# A minibinder against a Treponema FMN-binding domain-containing protein

The target, an FMN-binding domain-containing protein from Treponema, or possibly one domain of it: MKKTTLRIFTITLALAAFCFAGCSKNEGAAQQVGQSAQAVQPTVRYKDGVYKAVSGIKDDWGGNAEVTITVKDGKITDCEFLSYEKDGTLKGEDYGKTDGVIKNAGLYKIAQNAIKNAEKYGPKLVETQQLDKVDAIAGATVSYELFENVVGIALKEAKAE

The starting minibinder, 77 residues long: DEEIRSMRLRFNGREYEVDLYRDDRSGRFYIAIRRRRRDGSLEPVLLKVYLNGNNPDDVDPEIIKDLAELLLDEYDQ

The predicted pose of the binder on its target:
């Protein structure tokens, strides 16, 4: 029973990092099973914790952003991205209004679309585990620049230990 | 026409100028988008879109840029 049994289990156990090419299971760490690239896996790149950062840049009207990133088991599990107007008001339902009134419905729709799309950046970071895999969305690229800046700051802290 | 505001926009690796105008004849507002060449000159107006509603000068200029990006995205393909 030597070769057949050894072949199946050895490939799973000893070469979990190579198993992407059609390999088996590992018995040690769950992250080595069937996936392969744990060196490129975001799972071991981050120190567990909660990291907050404020953007080091401002948008054209003086607004900034902040992020709160949660890391568990070496992975980013949550990323909350918030953008603010110059006066510290959160860009929310009133963004795109003038003095609390929708004076231009078309531009209000564009503003709300930008917020809706910017809300996708945090979840996309969680999905990809890597900032450079999060693409800018048309109609929300200013928010993307703030996101890129603030996440870069927060993740540096998660790596620097 | 009266130019109200001029904004620069970088989108998909290209430089654009986004200008907000008031049409002197109708009183309506519009944006005009021009590509900027490497020598800094502006190409002719690529896109012109009228804005419905009140004078947009009070809104965050980023909203105008966001609109321009959506228009450029549709225009490119």
């Amino acid at each position: 029973m030597k070769k057949t049994t050894l072949r199946i289990f050895t490939i799973t156990l000893a070469l979990a990092a190579f198993c992407f090419a059609g390999c088996s299971k590992n018995e040690g760490a769950a992250q080595q099973v069937g996936q392969s690239a744990q060196a490129v896996q975001p799972t071991v790149r981050y120190k567990d914790g909660v990291y907050k950062a404020v953007s080091g840049i401002k948008d054209d009207w003086g607004g900034n952003a902040e992020v709160t990133i949660t890391v568990k088991d070496g992975k980013i599990t949550d990323c909350e991205f918030l953008s603010y107007e110059k006066d510290g008001t959160l860009k929310g339902e009133d963004y795109g209004k003038t003095d609390g009134v929708i004076k231009n419905a078309g531009l209000y729709k564009i503003a709300q679309n930008a917020i809706k799309n910017a809300e996708k950046y945090g979840p996309k970071l969680v999905e990809t585990q890597q900032l450079d895999k999060v693409d800018a969305i048309a109609g929300a690229t200013v928010s993307y620049e703030l996101f890129e800046n603030v996440v870069g700051i927060a993740l540096k802290e998660a790596k620097a230990e | 026409d009266e130019e109200i505001r001029s904004m620069r926009l970088r989108f998909n690796g290209r430089e654009y100028e986004v200008d907000l105008y008031r049409d002197d004849r109708s009183g309506r507002f519009y944006i005009a988008i021009r590509r900027r060449r490497r020598d800094g000159s502006l190409e002719p107006v690529l896109l012109k879109v009228y804005l419905n509603g009140n004078n947009p000068d009070d809104v965050d200029p980023e909203i105008i840029k966001d609109l321009a990006e959506l228009l450029l995205d549709e225009y490119d393909q």

The site includes a hydrophobic patch formed by the target's Tyr95, Leu107, Ile110 and Ala111, with Lys103 and Asn104 on an adjoining loop. Another target loop presents Trp61 beside the acidic Asp59 and Asp60. From Ala138 to Thr141, small side chains leave the target's backbone open to hydrogen bonding. The binder meets these surfaces mainly with its helix and the loop leading into it.

Every structure and every gain or loss in binding described here comes from computation, with no measurement to confirm it.

## The first strand and the loop before the helix

The first candidate carries R8P and ranks better than the starting design. Neither arginine nor proline at this strand position holds a steady contact with the target, but the binder shifts. Its Glu62 takes over contacts with target Trp61 and Tyr95 from its Asp60, its Asp58 reaches target Lys103, and its Val59 leaves target Leu107. The benefit is presumably indirect, and R8P stays in the running best.

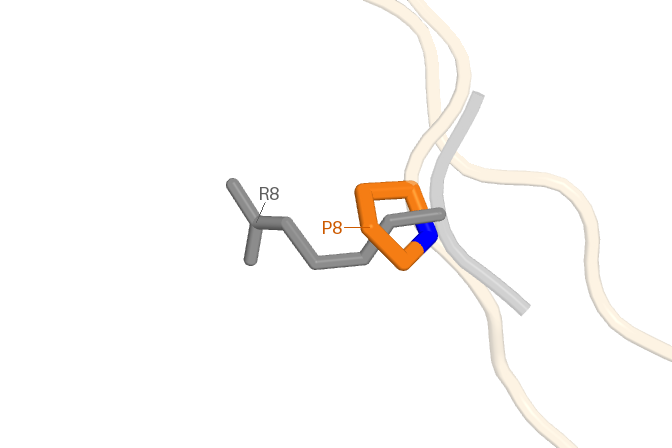
R8P, with no target residue near enough to draw; close-ups show the old side chain in gray, the new one in orange and target residues in blue. Throughout, dashed lines are the polar contacts of just the one model drawn; the description keeps to bonds found in a majority of the models.

With E2R and D60Q, the design is predicted to bind far worse. Strand position 2 stays clear of the target. In the binder's loop, Asp60 has no stable partner at this stage, and Gln60 only grazes target Glu85 and Tyr95. As the pose moves, binder Val59 regains target Leu107 and binder Leu70 loses target Ala138. These small changes hardly explain so large a drop.

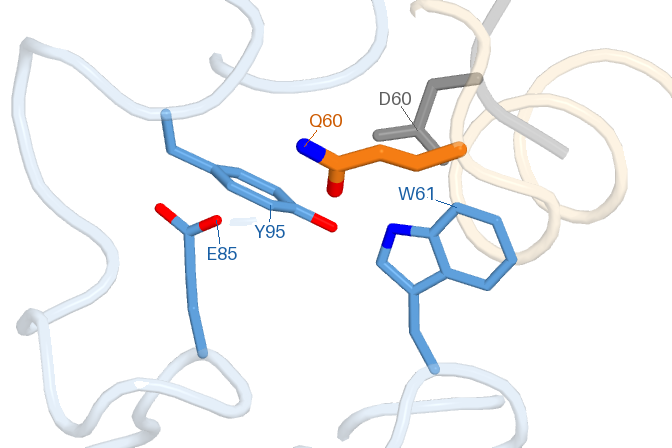
D60Q beside target Trp61, Glu85 and Tyr95.

## The helix and its approach

The candidate combining P61T, E62K, K65V and E69Y ranks far worse. In the running best, helix residues Pro61, Glu62 and Lys65 gather around target Trp61, with Glu62 also forming a salt bridge to target Lys91. Further along, Glu69 hydrogen-bonds to the target's Gly139 backbone and to Thr141. The variant cannot be placed reliably, so its contacts are unknown. Reversing the charge beside Lys91 or replacing a carboxylate with a bulky ring could be costly, but no single substitution can be blamed.

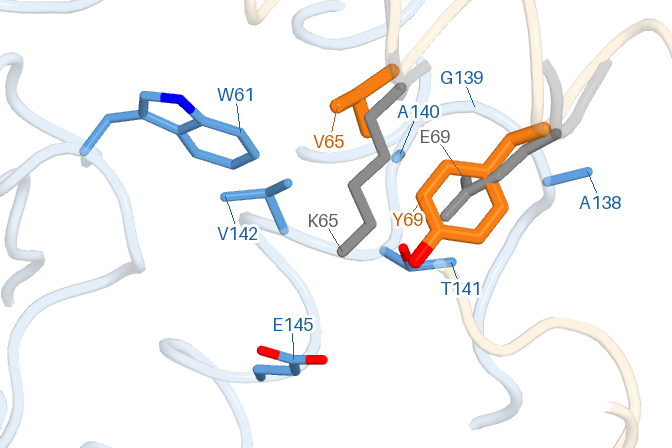
E69Y and K65V laid onto the earlier pose, with target Trp61, Ala138 to Val142, and Glu145.

D58S, I63V, I64W and E69L together come out far behind in the prediction. Beforehand, binder Asp58 rests against target Lys103, and binder Ile63 sits among target Leu107, Ile110 and Ala111, while neighbouring Ile64 only brushes Leu107. Again no dependable pose emerges. Valine may underfill the hydrophobic patch, and leucine cannot make the side-chain hydrogen bonds of Glu69, whose loss this candidate shares with the previous one.

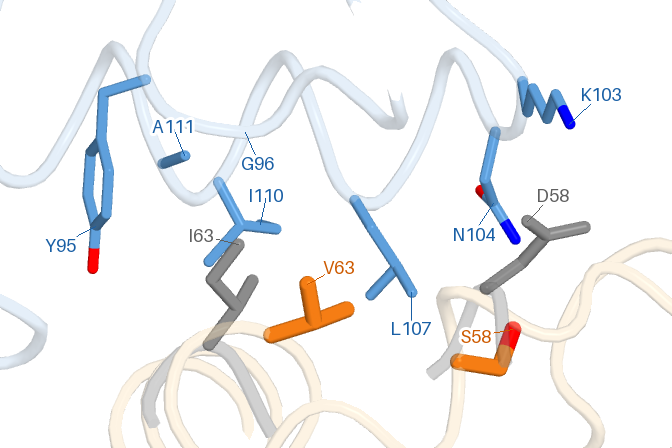
I63V and D58S laid onto the earlier pose, near target Tyr95, Lys103, Leu107, Ile110 and Ala111.

N52E alone is predicted to destabilize the complex greatly. This loop position keeps its backbone hydrogen bond to target Asn104, but the binder settles differently. Its Asp58 trades target Lys103 for Thr98, its Glu62 loses target Lys91 and Tyr95, and its Met7 and Asn54 gain target Trp61 and Asn104 respectively. The loop may accommodate a longer, charged side chain poorly, though the local contact offers no explanation.

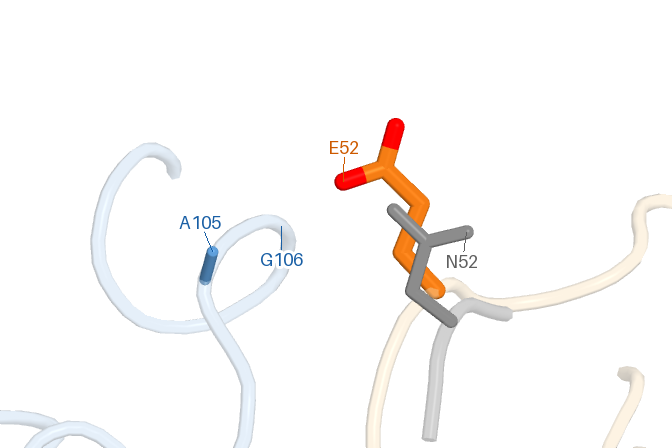
N52E near target Ala105 and Gly106, with the old binder laid onto the new pose.

The next candidate pairs K65T with L67R, and the modelled interface improves. On the helix, Lys65 lies against target Trp61 and Val142, whereas the shorter Thr65 keeps only Trp61. Arg67 meets target Ile110 as leucine does, probably through the aliphatic part of its side chain. In the shifted pose, binder Leu70 leaves Ile110, but the first strand engages: Met7 reaches target Trp61, and Arg10 forms salt bridges with target Asp60 and Glu145. These additions plausibly account for the gain, and both substitutions are carried forward.

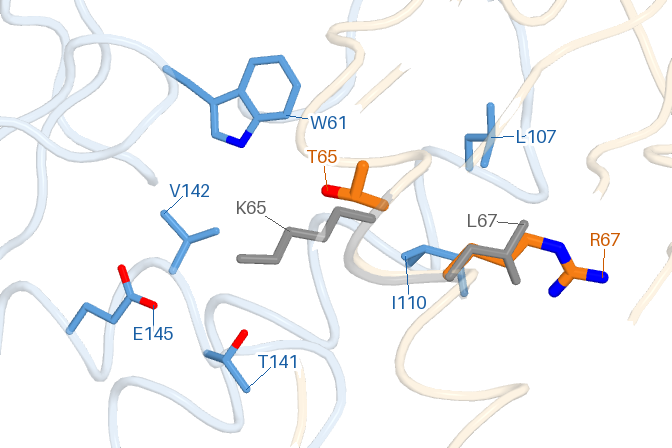
L67R and K65T with target Trp61, Leu107, Ile110, Thr141, Val142 and Glu145.

D66S leaves the ranking about level. Both side chains sit against target Gly139, and serine adds a hydrogen bond to its backbone. Elsewhere on the helix, Glu62 loses its bond to target Tyr95 and Thr65 slips off target Trp61, which may cancel the benefit. The running best keeps Asp66.

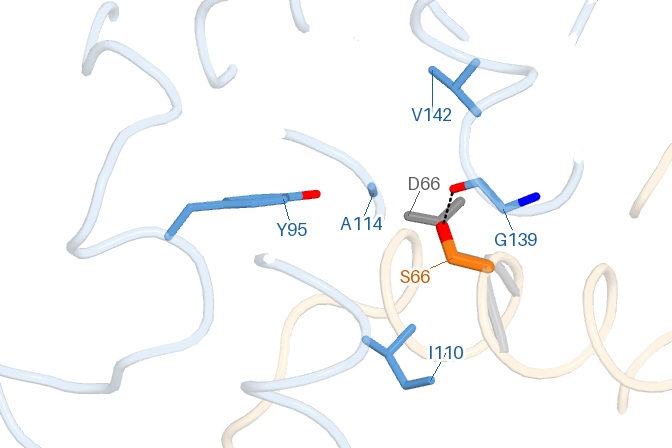
D66S among target Tyr95, Ile110, Ala114, Gly139 and Val142.

P61K, at the start of the helix, is predicted to bind far worse. Lysine still touches target Trp61, but the binder moves and its Arg10 loses the salt bridge to target Glu145. Proline suits the first turn of a helix and offers a rigid ring to an aromatic face, so a flexible replacement may keep the contact without holding the geometry.

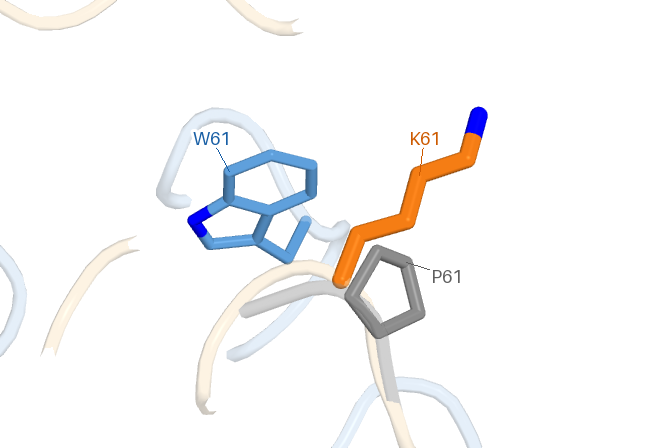
P61K beside target Trp61.

Combining N52G, D58L, E69T and L70T puts the design far behind in the prediction. In the running best, loop residue Asn52 skims target Asn104, and Asp58 makes a backbone hydrogen bond to target Thr98. Helix residues Glu69 and Leu70 cover the target's Ala138 to Thr141 stretch. The variant has no trustworthy placement. Threonine is probably too short to stand in for Glu69, although the other substitutions may contribute.

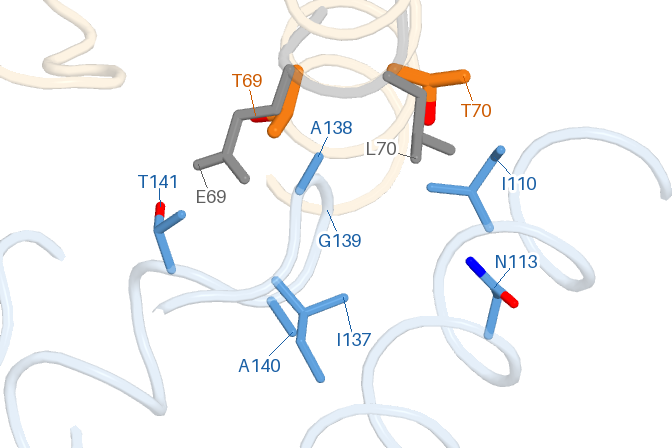
E69T and L70T laid onto the earlier pose, with target Ile110, Asn113 and Ile137 to Thr141.

Under P61F and I63L, the modelled interface deteriorates. Phe61 retains the contact with target Trp61. Leu63 keeps target Tyr95, Leu107 and Ala111 but misses Ile110, which isoleucine reaches. On the binder's strand, Arg5 replaces Met7 against Trp61, and Arg10 loses its salt bridges. Either the altered branching at 63 or the larger ring at 61 could be responsible, and neither is kept.

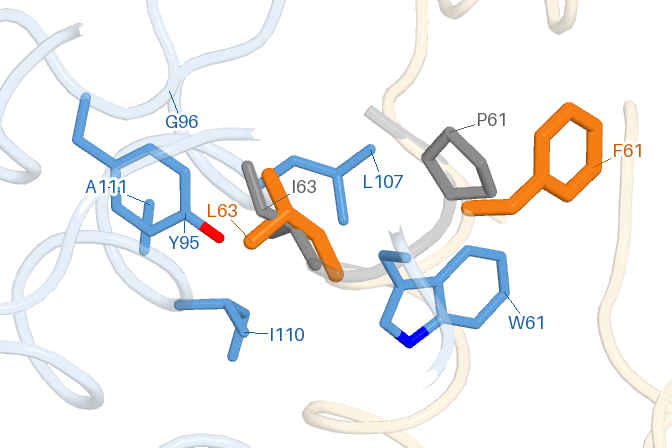
I63L and P61F with target Trp61, Tyr95, Gly96, Leu107, Ile110 and Ala111.

## The binder's loops and the contacts around target Gly139

P44R makes no appreciable difference to the prediction. This binder loop position has no lasting contact with the target as either proline or arginine, so the new charge apparently finds no partner. Pro44 remains.

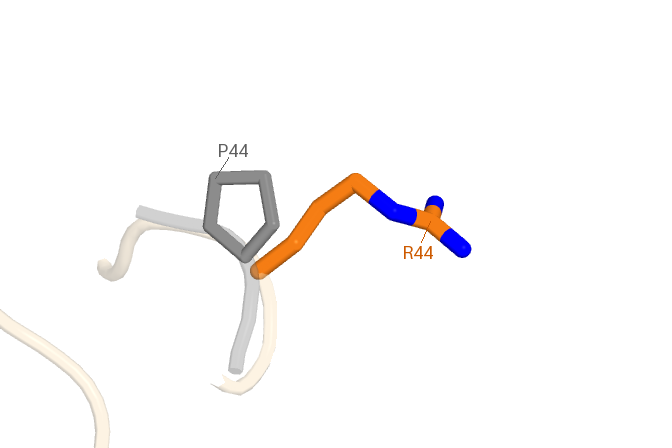
P44R, with no target residue close enough to appear.

The single substitution E69Q ranks far worse. Binder Glu69 lies against target Gly139 and Thr141, hydrogen-bonding to the backbone of Gly139 and Ala140 and to the Thr141 side chain. Glutamine is nearly the same size, yet the complex can no longer be modelled with confidence. A carboxylate is a strong acceptor for backbone NH groups and hydroxyls, and a neutral amide seems unable to replace it here. This isolates a position changed in every earlier candidate that lacks a reliable pose.

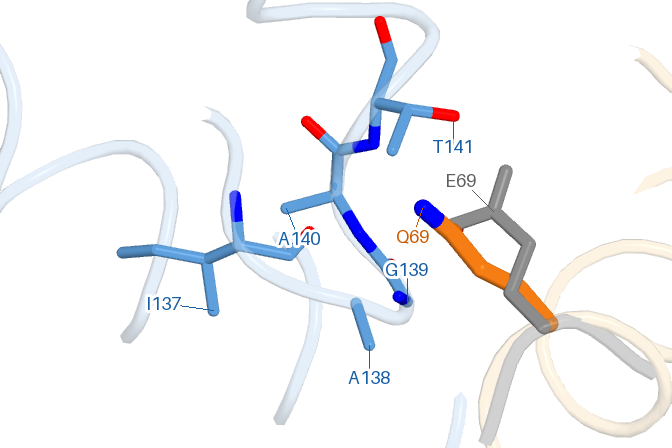
E69Q laid onto the earlier pose, beside target Ile137 to Thr141.

V59T is predicted to weaken binding sharply. Binder Val59 leans on target Leu107 in the running best, while the similarly shaped but polar threonine has no steady contact. The pose shifts, and the same loop loses hydrogen bonds from Asn54 to target Lys103 and from Asp58 to target Thr98. Since the R8P candidate ranks better despite losing the Leu107 contact, valine may matter more for shaping the loop than for touching the target.

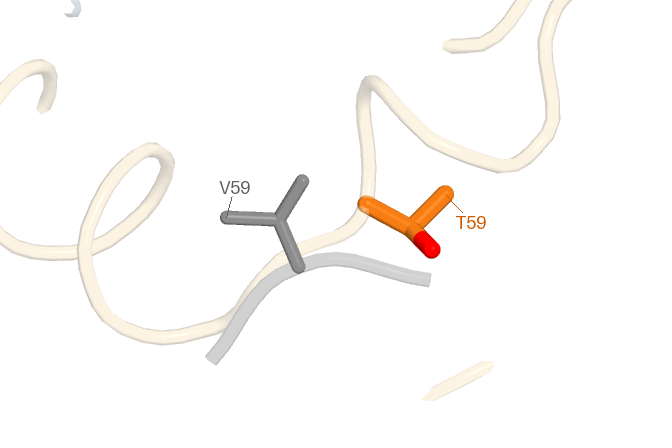
V59T, with the old binder laid onto the new pose and no target residue within drawing range.

A candidate with N54H, D66S, R67L and L70V comes out ahead in the prediction. In the loop, His54 keeps the packing against target Lys103 and the backbone bond to Asn104, but lacks asparagine's bond to the Lys103 backbone. On the helix, Ser66 adds a hydrogen bond to the backbone of target Gly139, and the restored Leu67 stays on target Ile110. Val70 only skims target Ala138 and Gly139, where leucine makes fuller contact.

Elsewhere, binder Glu69 gains a bond to the backbone of target Thr141, and binder Asp60 packs against and hydrogen-bonds to target Tyr95. Binder Phe11, Asp58 and Val59 lose contacts with target Thr141, Thr98 and Leu107 respectively. Smaller side chains at 66 and 70 may let the helix seat more closely, but D66S alone is neutral, so the credit belongs to the combination. It becomes the running best.

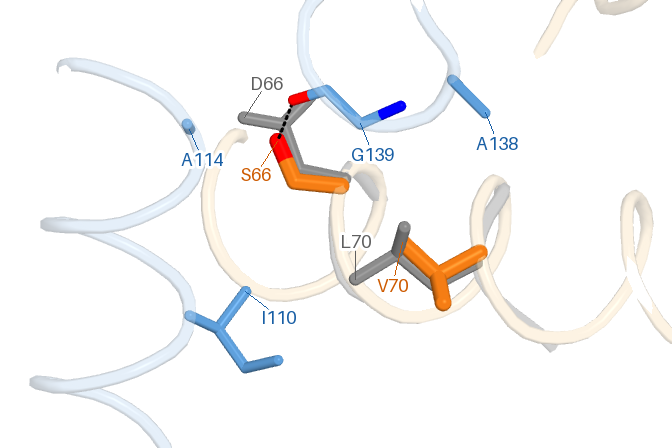
D66S and L70V near target Ile110, Ala114, Ala138 and Gly139, with the old binder laid onto the new pose.

## Charged positions around the helix

R28E with E62P ranks about the same as the running best and is not adopted. Position 28, on the third strand, engages the target in neither form. Pro62 keeps glutamate's contact with target Trp61, but gives up target Val142 and the salt bridge to Lys91. It also removes a negative charge near target Asp59, while binder Asp60 picks up Lys91 and touches target Glu85. The gains and losses may balance.

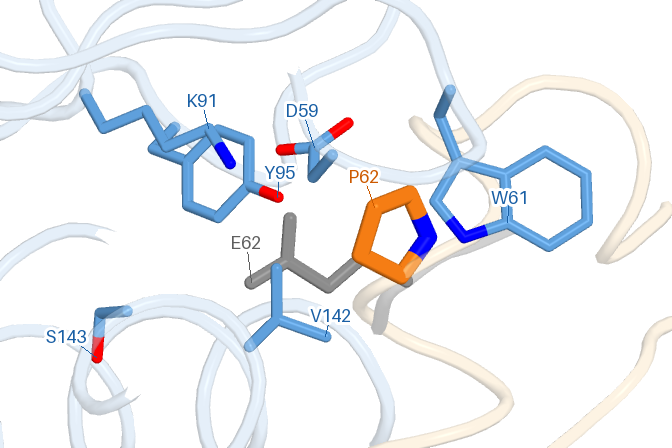
E62P among target Asp59, Trp61, Lys91, Tyr95, Val142 and Ser143.

D60K, E69Y, Y75T and Q77Y are together predicted to destabilize the complex severely. Binder Tyr75 and Gln77, near the chain's end, have no steady contacts to lose. Binder Asp60 bonds to target Tyr95, though it sits near the like charge of target Glu85. The variant yields no credible pose. Given the E69Q result, removing the Glu69 carboxylate is probably enough to explain this, leaving the other effects unknown.

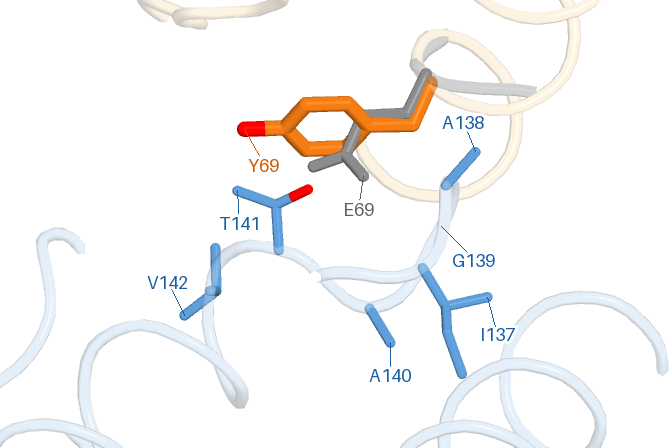
E69Y laid onto the earlier pose, beside target Ile137 to Val142.

Pairing E2R with E62P leaves predicted binding essentially unchanged, and the running best stands. Strand position 2 again makes no steady contact, and Pro62 again retains only target Trp61. This time no replacement salt bridge to target Lys91 appears, suggesting that the bridge is dispensable. The result also hints that D60Q drives the earlier drop with E2R, although the backgrounds differ.

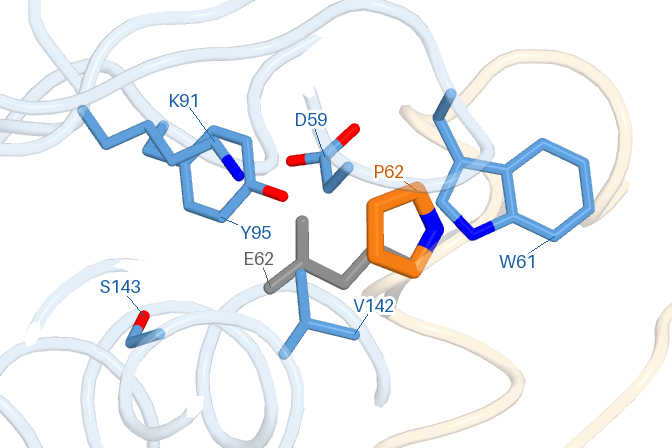
E62P with target Asp59, Trp61, Lys91, Tyr95 and Val142 nearby.

## The interface as a whole

The overall best is the candidate that introduces N54H, D66S, R67L and L70V. It ranks far better than the start and has a confidently predicted interface. Because position 67 returns to leucine, its net substitutions are R8P, N54H, K65T, D66S and L70V.

Its sequence: DEEIRSMPLRFNGREYEVDLYRDDRSGRFYIAIRRRRRDGSLEPVLLKVYLNGHNPDDVDPEIITSLAEVLLDEYDQ

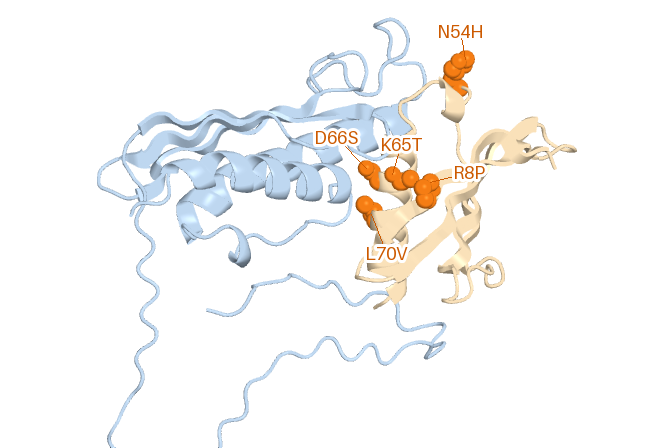
The final complex, with the target pale blue, the binder pale orange and side chains that differ from the start as orange spheres.

Above all, the predictions favor glutamate at binder position 69, bonded to the target's Gly139 to Thr141 backbone. Every candidate that replaces it, even with glutamine, loses a reliable pose. Nearby, the compact Ser66 and Val70 are favored as part of a combination. The predictions also favor proline at 61 against target Trp61 and, less certainly, isoleucine at 63 in the hydrophobic patch, with Leu67 alongside. Binder Arg10 complements target Asp60 and Glu145, although it is never varied.

In the loop before the helix, the predictions favor keeping Asn52, the hydrophobic Val59 and probably the acidic Asp60. Binder positions 44 and 62, and apparently 2 and 28, allow more freedom. The changes to avoid, by these models, are removing the carboxylate at 69, putting a long or bulky residue at 61, adding negative charge at 52 and making 59 polar.